Substitutions in a minibinder against a YjbQ family protein

The target was a YjbQ family protein from Thermoprotei. Its site spanned strands, helices and loops, mixing hydrophobic side chains with charged, mostly acidic ones.

Target sequence: MPNVLEIPMKGEYDVYDITHEISKYAKENNVQNGIIIVYSKDPLVRFITIEYDADLLLDFKKLLSEIAGDNRFLKASILSPSITIPVINGRLELGSFQQIVVLDLNEREGTRKICFLAVEY

Starting binder, 63 residues: DEEARIQLRRYEAQLERRAGDRSGDARLQRRIIRRRLELYARHSDDPEVRRWAQRLLEQLDAQ

Predicted structure:
């Protein structure tokens, strides 16, 4: 059953590390071996796997503008609306110094809905 | 814990580099670092890491 996480975000390129919330979801739902799908129906909410470091994320902001210009929908179009994370023995399969990051490209601050769905095997 | 200490030193340097900077990029940097510091202050198993994160949060609040 999907779980919805509501995150207040500032818009105009905001970034939030949701790795802890995904781990919490896996634990609370006793997901031992499977996958967790993380997604949003908001066309301006996107996902990347990256180190949650201020310098790197500022560089990523610049990169998006260099590729897509100032159009927030074009920026969103080259990013993923969902991400899939394997769970093995109750643990997220992430590399060292990697976080799952929500990007908010909406114009104004607001609450963003992030959905989690587990598939066990 | 060793990864956390490396990151805390990096955050401290990043905050100092942009101290007093009111640009949008500096505000975003401080928000990113604050969110990470809050995670460490709440969830780190290492008491030194929790205290260090809390000190940096207090420094941010004083700005």
């Amino acid at each position: 059953m999907p779980n919805v996480l509501e995150i207040p975000m500032k818009g105009e390129y905001d970034v939030y590390d949701i790795t802890h919330e995904i781990s919490k979801y896996a634990k609370e739902n006793n997901v031992q071996n499977g996958i967790i799908i993380v997604y949003s129906k908001d066309p301006l909410v996107r996902f990347i796997t990256i180190e949650y470091d201020a310098d790197l994320l500022l560089d990523f902001k610049k990169l998006l503008s260099e590729i897509a210009g100032d159009n927030r929908f074009l920026k969103a179009s080259i990013l993923s609306p969902s991400i899939t994370i394997p769970v093995i023995n109750g643990r997220l399969e992430l590399g060292s110094f990697q976080q799952i990051v929500v990007l908010d490209l909406n114009e104004r601050e607001g609450t963003r809905k992030i959905c989690f769905l587990a598939v066990e095997y | 814990d060793e990864e956390a200490r490396i990151q805390l030193r990096r955050y401290e340097a990043q905050l100092e580099r942009r101290a007093g900077d009111r640009s949008g990029d500096a505000r975003l940097q401080r928000r990113i670092i604050r969110r990470r510091l809050e995670l460490y202050a709440r969830h780190s198993d290492d008491p030194e890491v929790r205290r260090w994160a809390q000190r940096l949060l207090e420094q941010l609040d004083a700005q």

All structures and outcomes here were computed, and none was confirmed by experiment.

In the starting model, binder helix 1 presented Arg10, Gln14 and Arg17 to the target's Glu51, Asp53 and Asp55. Helix 2 ran from target Leu58 and Lys61, past Tyr52 and the strand bearing Val15, to His20. Each mutant was made from, and compared with, the best design so far, the incumbent.

Changing binder Ile32 to Arg gave a large predicted loss. This helix 2 isoleucine had rested against target Val15, Tyr52, Ala54 and Leu57, and the mutant could not be placed reliably. A long, charged side chain presumably suited that hydrophobic patch poorly.

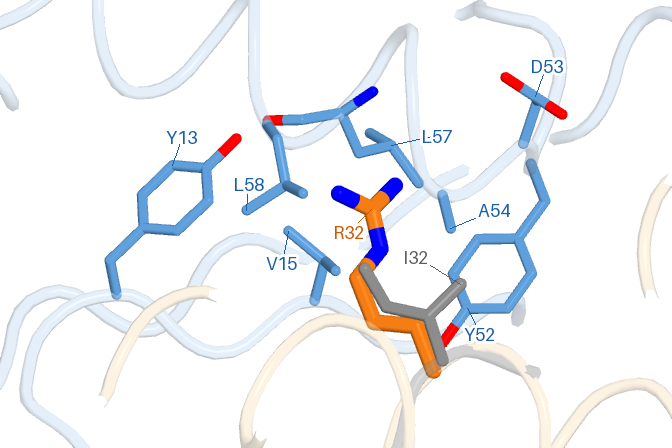
Ile32 to Arg is overlaid on the earlier pose, with the old side chain gray, the new one orange, and target residues including Val15, Tyr52 and Leu57 blue. Each close-up shows one of several predicted models, with close polar atoms joined by dashes; some don't hold up in repeat predictions, and the text doesn't count them.

Asp25 to Leu with Ile32 to Ala was strongly disfavored by the calculation. Again no dependable pose emerged. Leucine could not replace the salt bridge from Asp25, on helix 2, to target Lys61, and alanine offered little to the hydrophobic patch, so either substitution could have been responsible.

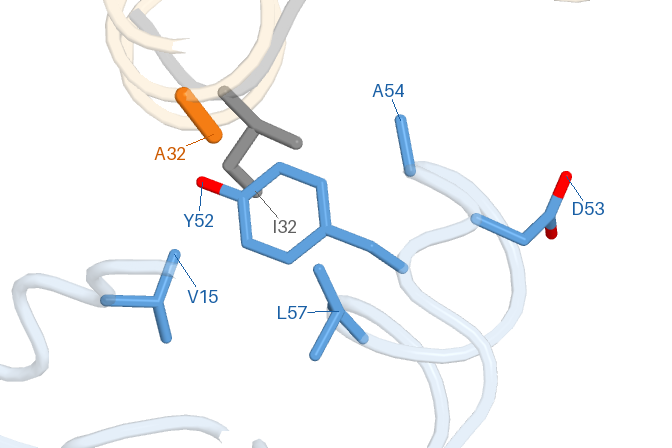
Ile32 to Ala is shown with target Val15, Tyr52, Ala54 and Leu57.

Ile32 to Leu with Arg35 to Ala produced a large predicted loss. Leucine still reached most of the patch, though not target Ala54. One turn along, Arg35 had paired with target Asp14, hydrogen-bonded to the Val15 backbone and leaned on Tyr16, whereas alanine only grazed Tyr52. Releasing that strand may have mattered as much as reshaping position 32.

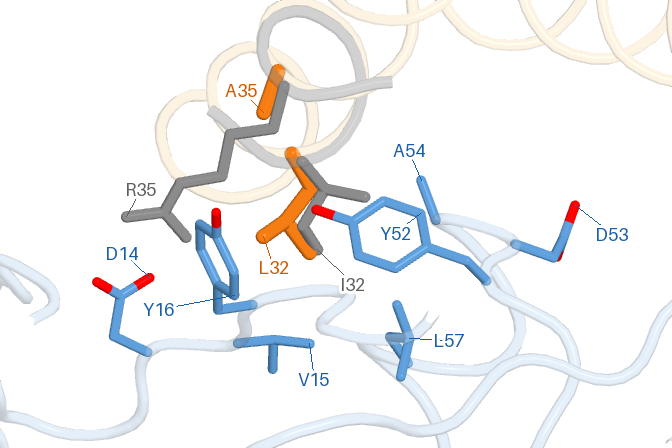
Ile32 to Leu and Arg35 to Ala appear beside target Asp14, Val15, Tyr16 and Tyr52.

The calculation disfavored Arg10 to His with Ile32 to Tyr. Histidine exchanged salt bridges to target Glu51 and Asp53 for a hydrogen bond to Asp53. Tyrosine covered the patch and bonded to the target's Tyr13 backbone, but binder Arg31 lost its bridge to target Asp14. Weaker charge pairing plausibly outweighed the new contacts.

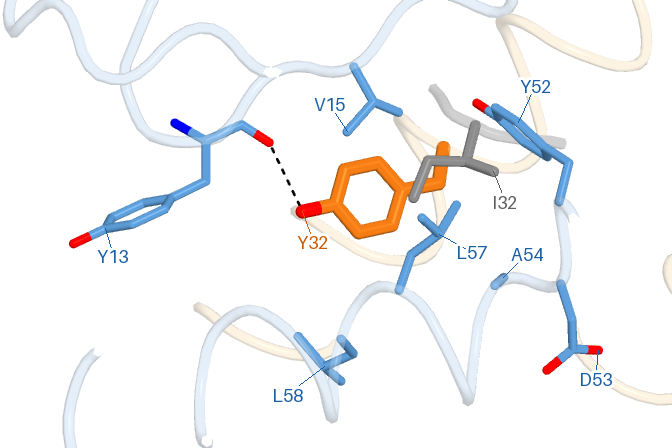
Ile32 to Tyr is drawn with target Tyr13, Val15, Tyr52 and Leu57.

Leu28 to Pro with Ile32 to Val was a predicted loss. Proline gave up the leucine's contacts with target Tyr13 and Leu58 and, lacking a backbone NH, may have strained helix 2. The shorter valine no longer reached target Val15.

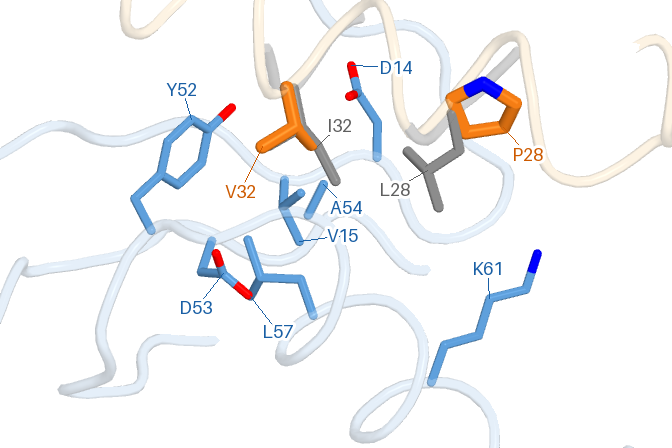
Leu28 to Pro and Ile32 to Val are shown near target Val15, Tyr52 and Leu57.

Arg31 to Asn with Arg36 to Leu, both on helix 2, was disfavored by the calculation. The new residues stayed against target Lys10 and Tyr52, respectively, but being neutral they could not keep the arginines' salt bridges to Asp14 and Asp17.

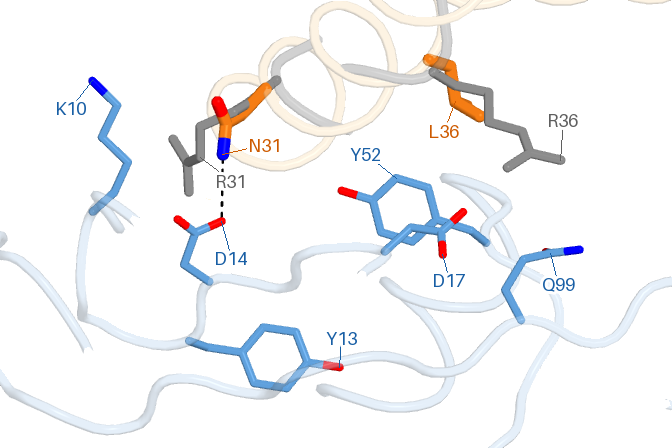
Arg31 to Asn and Arg36 to Leu appear with target Lys10, Asp14, Asp17 and Tyr52.

Glu12 to Arg with Arg35 to Gln brought a predicted gain, and this mutant became the incumbent. Position 12, on helix 1, had no lasting target contact in either form. Gln35 left target Asp14 and Val15, settled against Tyr16, Asp17 and Tyr52, and hydrogen-bonded to Tyr52 and the Asp17 backbone. An amide, able to donate and accept hydrogen bonds, seemed well suited there, although its effect was not isolated.

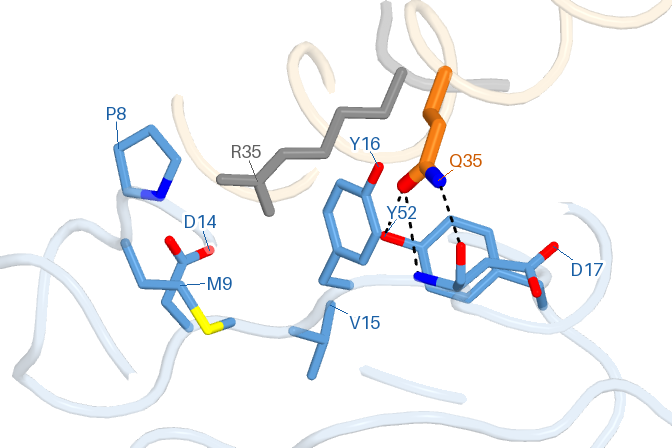
Arg35 to Gln is shown with target Asp14, Tyr16, Asp17 and Tyr52.

A large predicted loss followed Ile32 to Ser with Gln35 to Asn. Small, polar serine retained only target Tyr52 from the patch. Asparagine, a methylene shorter than glutamine, lost the hydrogen bonds and merely brushed target Val15 and Tyr52. Both side chains probably lacked the necessary reach.

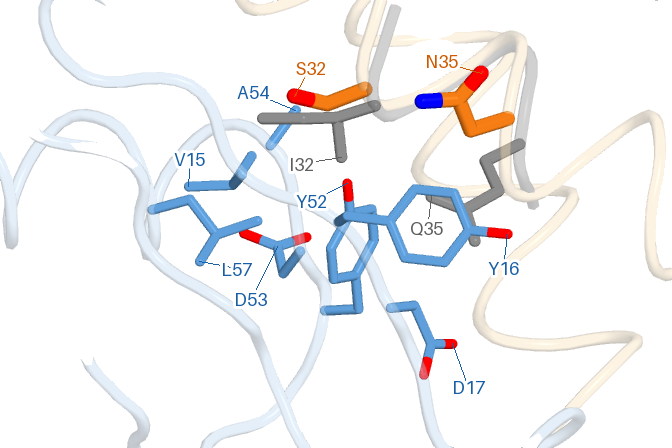
Ile32 to Ser and Gln35 to Asn are drawn beside target Val15, Asp17 and Tyr52.

Arg17 to Val with Arg31 to Tyr was heavily disfavored by the calculation. The salt bridges to target Asp55 and Asp14 disappeared, with valine out of steady contact and tyrosine only skimming the surface. Binder Gln35 also let go of target Tyr16 and Asp17, suggesting that the disturbance had spread.

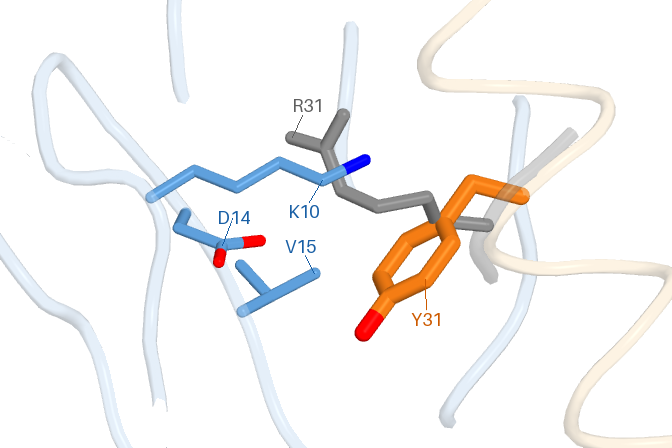
Arg31 to Tyr appears with target Lys10, Asp14 and Val15.

Returning Arg12 to Glu while changing Gln35 to Tyr gave a predicted loss. Position 12 remained off the interface. The tyrosine lay against target Asp17 and Tyr52 without glutamine's hydrogen bonds, and binder Leu39 and His43 lost their packing against target His20, perhaps because the ring shifted helix 2.

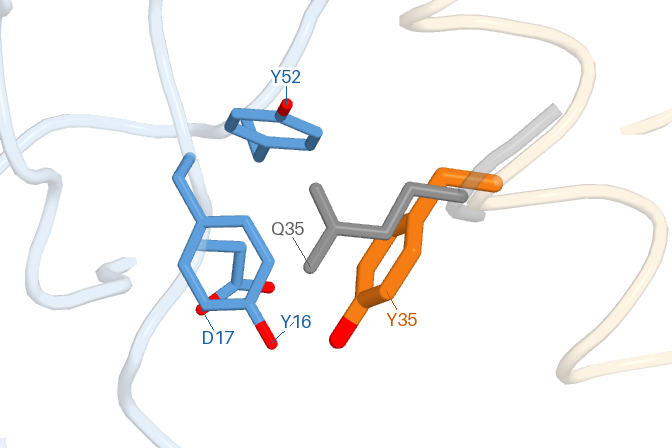
Gln35 to Tyr is shown beside target Tyr16, Asp17 and Tyr52.

Glu2 to Arg with Arg36 to Gly was favored by the calculation, and both were carried forward. Position 2, on helix 1, made no persistent contact before or after, while glycine surrendered the bridge to target Asp17 and scarcely met Tyr52. Elsewhere, binder Glu3 engaged target Ser96 and binder Ile6 met Phe97, although Arg10 lost target Asp53 and Leu39 lost His20. The binder may have resettled slightly, but the contacts did not clearly explain the gain.

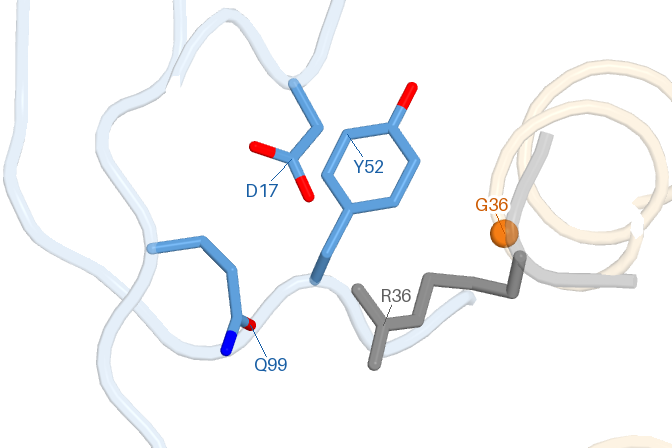
Arg36 to Gly is drawn with target Asp17, Tyr52 and Gln99.

Arg10 to Tyr with Tyr11 to Gln led to a large predicted loss. In the incumbent, these helix 1 neighbors had supplied a salt bridge to target Glu51 and a hydrogen bond to the Tyr52 backbone. The mutant had no trustworthy pose, so one or both may have helped position the helix.

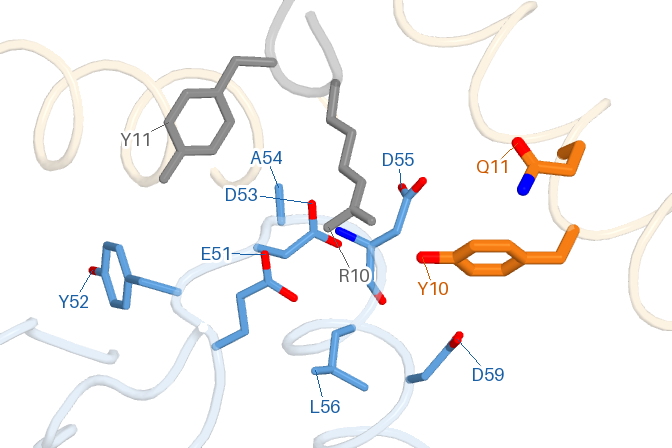
Arg10 to Tyr and Tyr11 to Gln are overlaid on the earlier pose near target Glu51, Tyr52 and Asp53.

Binder Gln54 to Arg left the prediction essentially unchanged, and the incumbent stayed. Neither side chain at this helix 3 position made sustained contact with the target.

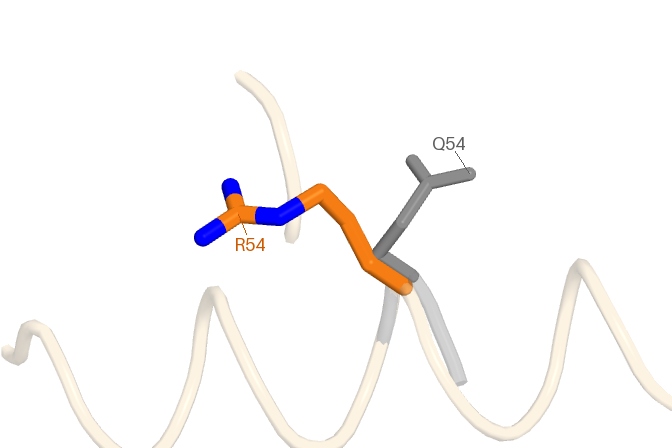
Gln54 to Arg is shown with no target residue near enough to draw.

Arg31 to Lys was about neutral in the calculation and was not kept. Lysine preserved the bridge to target Asp14, bonded to the Val15 backbone and avoided arginine's close approach to the similarly charged Lys10. Either basic residue seemed adequate, consistent with the losses in mutants carrying asparagine or tyrosine here.

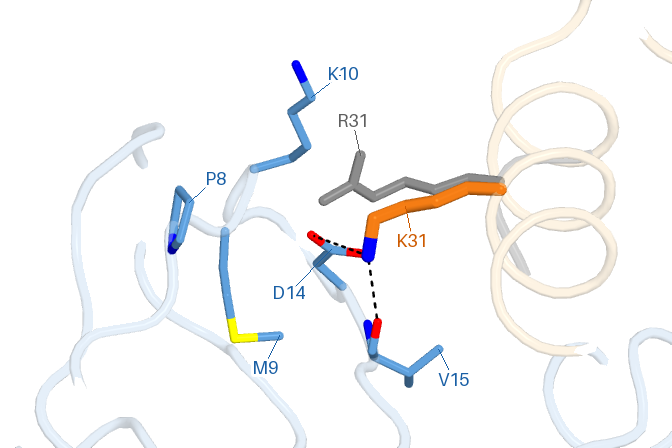
Arg31 to Lys appears beside target Lys10, Asp14 and Val15.

The calculation strongly disfavored Gln14 to Leu with Asp25 to Glu. Leucine touched target Ala54 but could not reproduce glutamine's hydrogen bonds to Asp53 and Asp55. Glutamate stayed against target Leu58 while the salt bridge moved from Lys61 to Lys62. Depriving the aspartates of a polar partner looked the likelier cause, though neither substitution was tried alone.

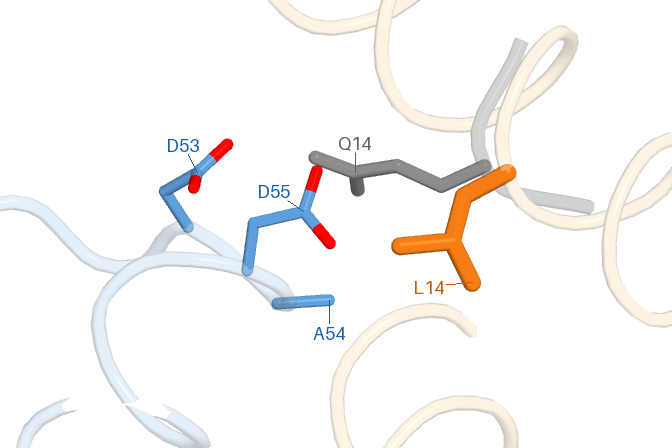
Gln14 to Leu is shown with target Asp53, Ala54 and Asp55.

Gln29 to Ala, on helix 2, yielded a predicted gain and became part of the incumbent. Glutamine had lain against target Ala54 and Leu58 and hydrogen-bonded to Asp55. Alanine made only glancing contact, and binder Arg18 on helix 1 now formed a salt bridge to that aspartate. The smaller side chain may have made room for a charged partner.

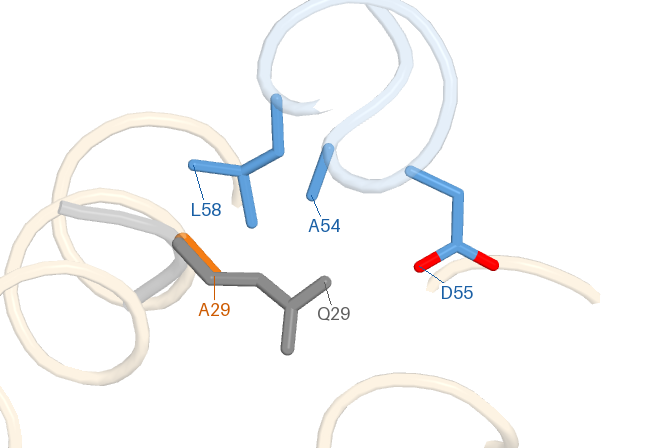
Gln29 to Ala is drawn beside target Ala54, Asp55 and Leu58.

Glu3 to Ala made no appreciable predicted difference and was not adopted. Alanine kept the contact with target Phe97 but lost the packing and hydrogen bond to Ser96, which therefore appeared dispensable.

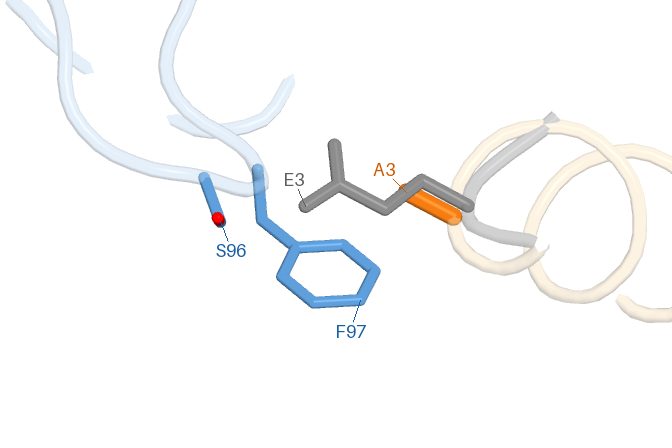
Glu3 to Ala appears with target Ser96 and Phe97.

The best design overall carried Glu2 to Arg, Glu12 to Arg, Gln29 to Ala, Arg35 to Gln and Arg36 to Gly. It represented a large predicted gain over the start, with a confidently modelled interface.

Final sequence: DREARIQLRRYRAQLERRAGDRSGDARLARRIIRQGLELYARHSDDPEVRRWAQRLLEQLDAQ

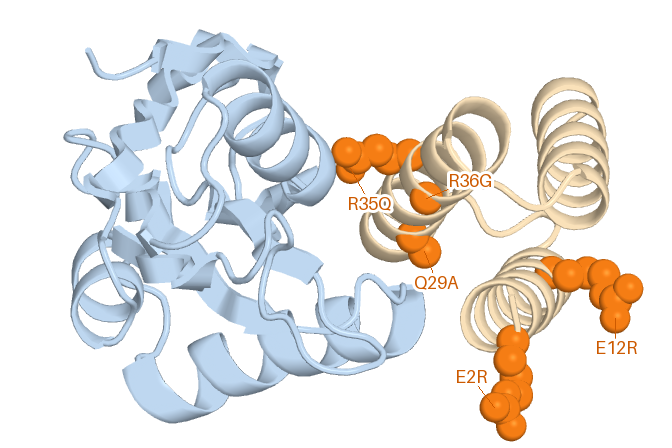
The final complex shows the target in pale blue and the binder in pale orange, with side chains that differ from the start as orange spheres.

Taken together, the predictions favored a hydrophobic center with polar partners around it. On binder helix 2, that meant isoleucine at 32 against target Val15, Tyr52, Ala54 and Leu57, and leucine at 28 against Tyr13 and Leu58. Around these, they favored glutamine at 35 for target Tyr52 and the Asp17 backbone, arginine or lysine at 31 for Asp14, and a small residue at 29, while position 36 could do without its salt bridge. On helix 1, they favored arginines at 10, 17 and 18 and glutamine at 14 facing the target's acidic stretch from Glu51 to Asp55, with tyrosine at 11 reaching the Tyr52 backbone.

The predictions argued against replacing binder Ile32, putting proline at 28, using alanine, asparagine or tyrosine at 35, removing the charge at 10, 17 or 31, or making 14 hydrophobic. Most of those warnings came from paired substitutions, so the blame placed on any one position remained an inference.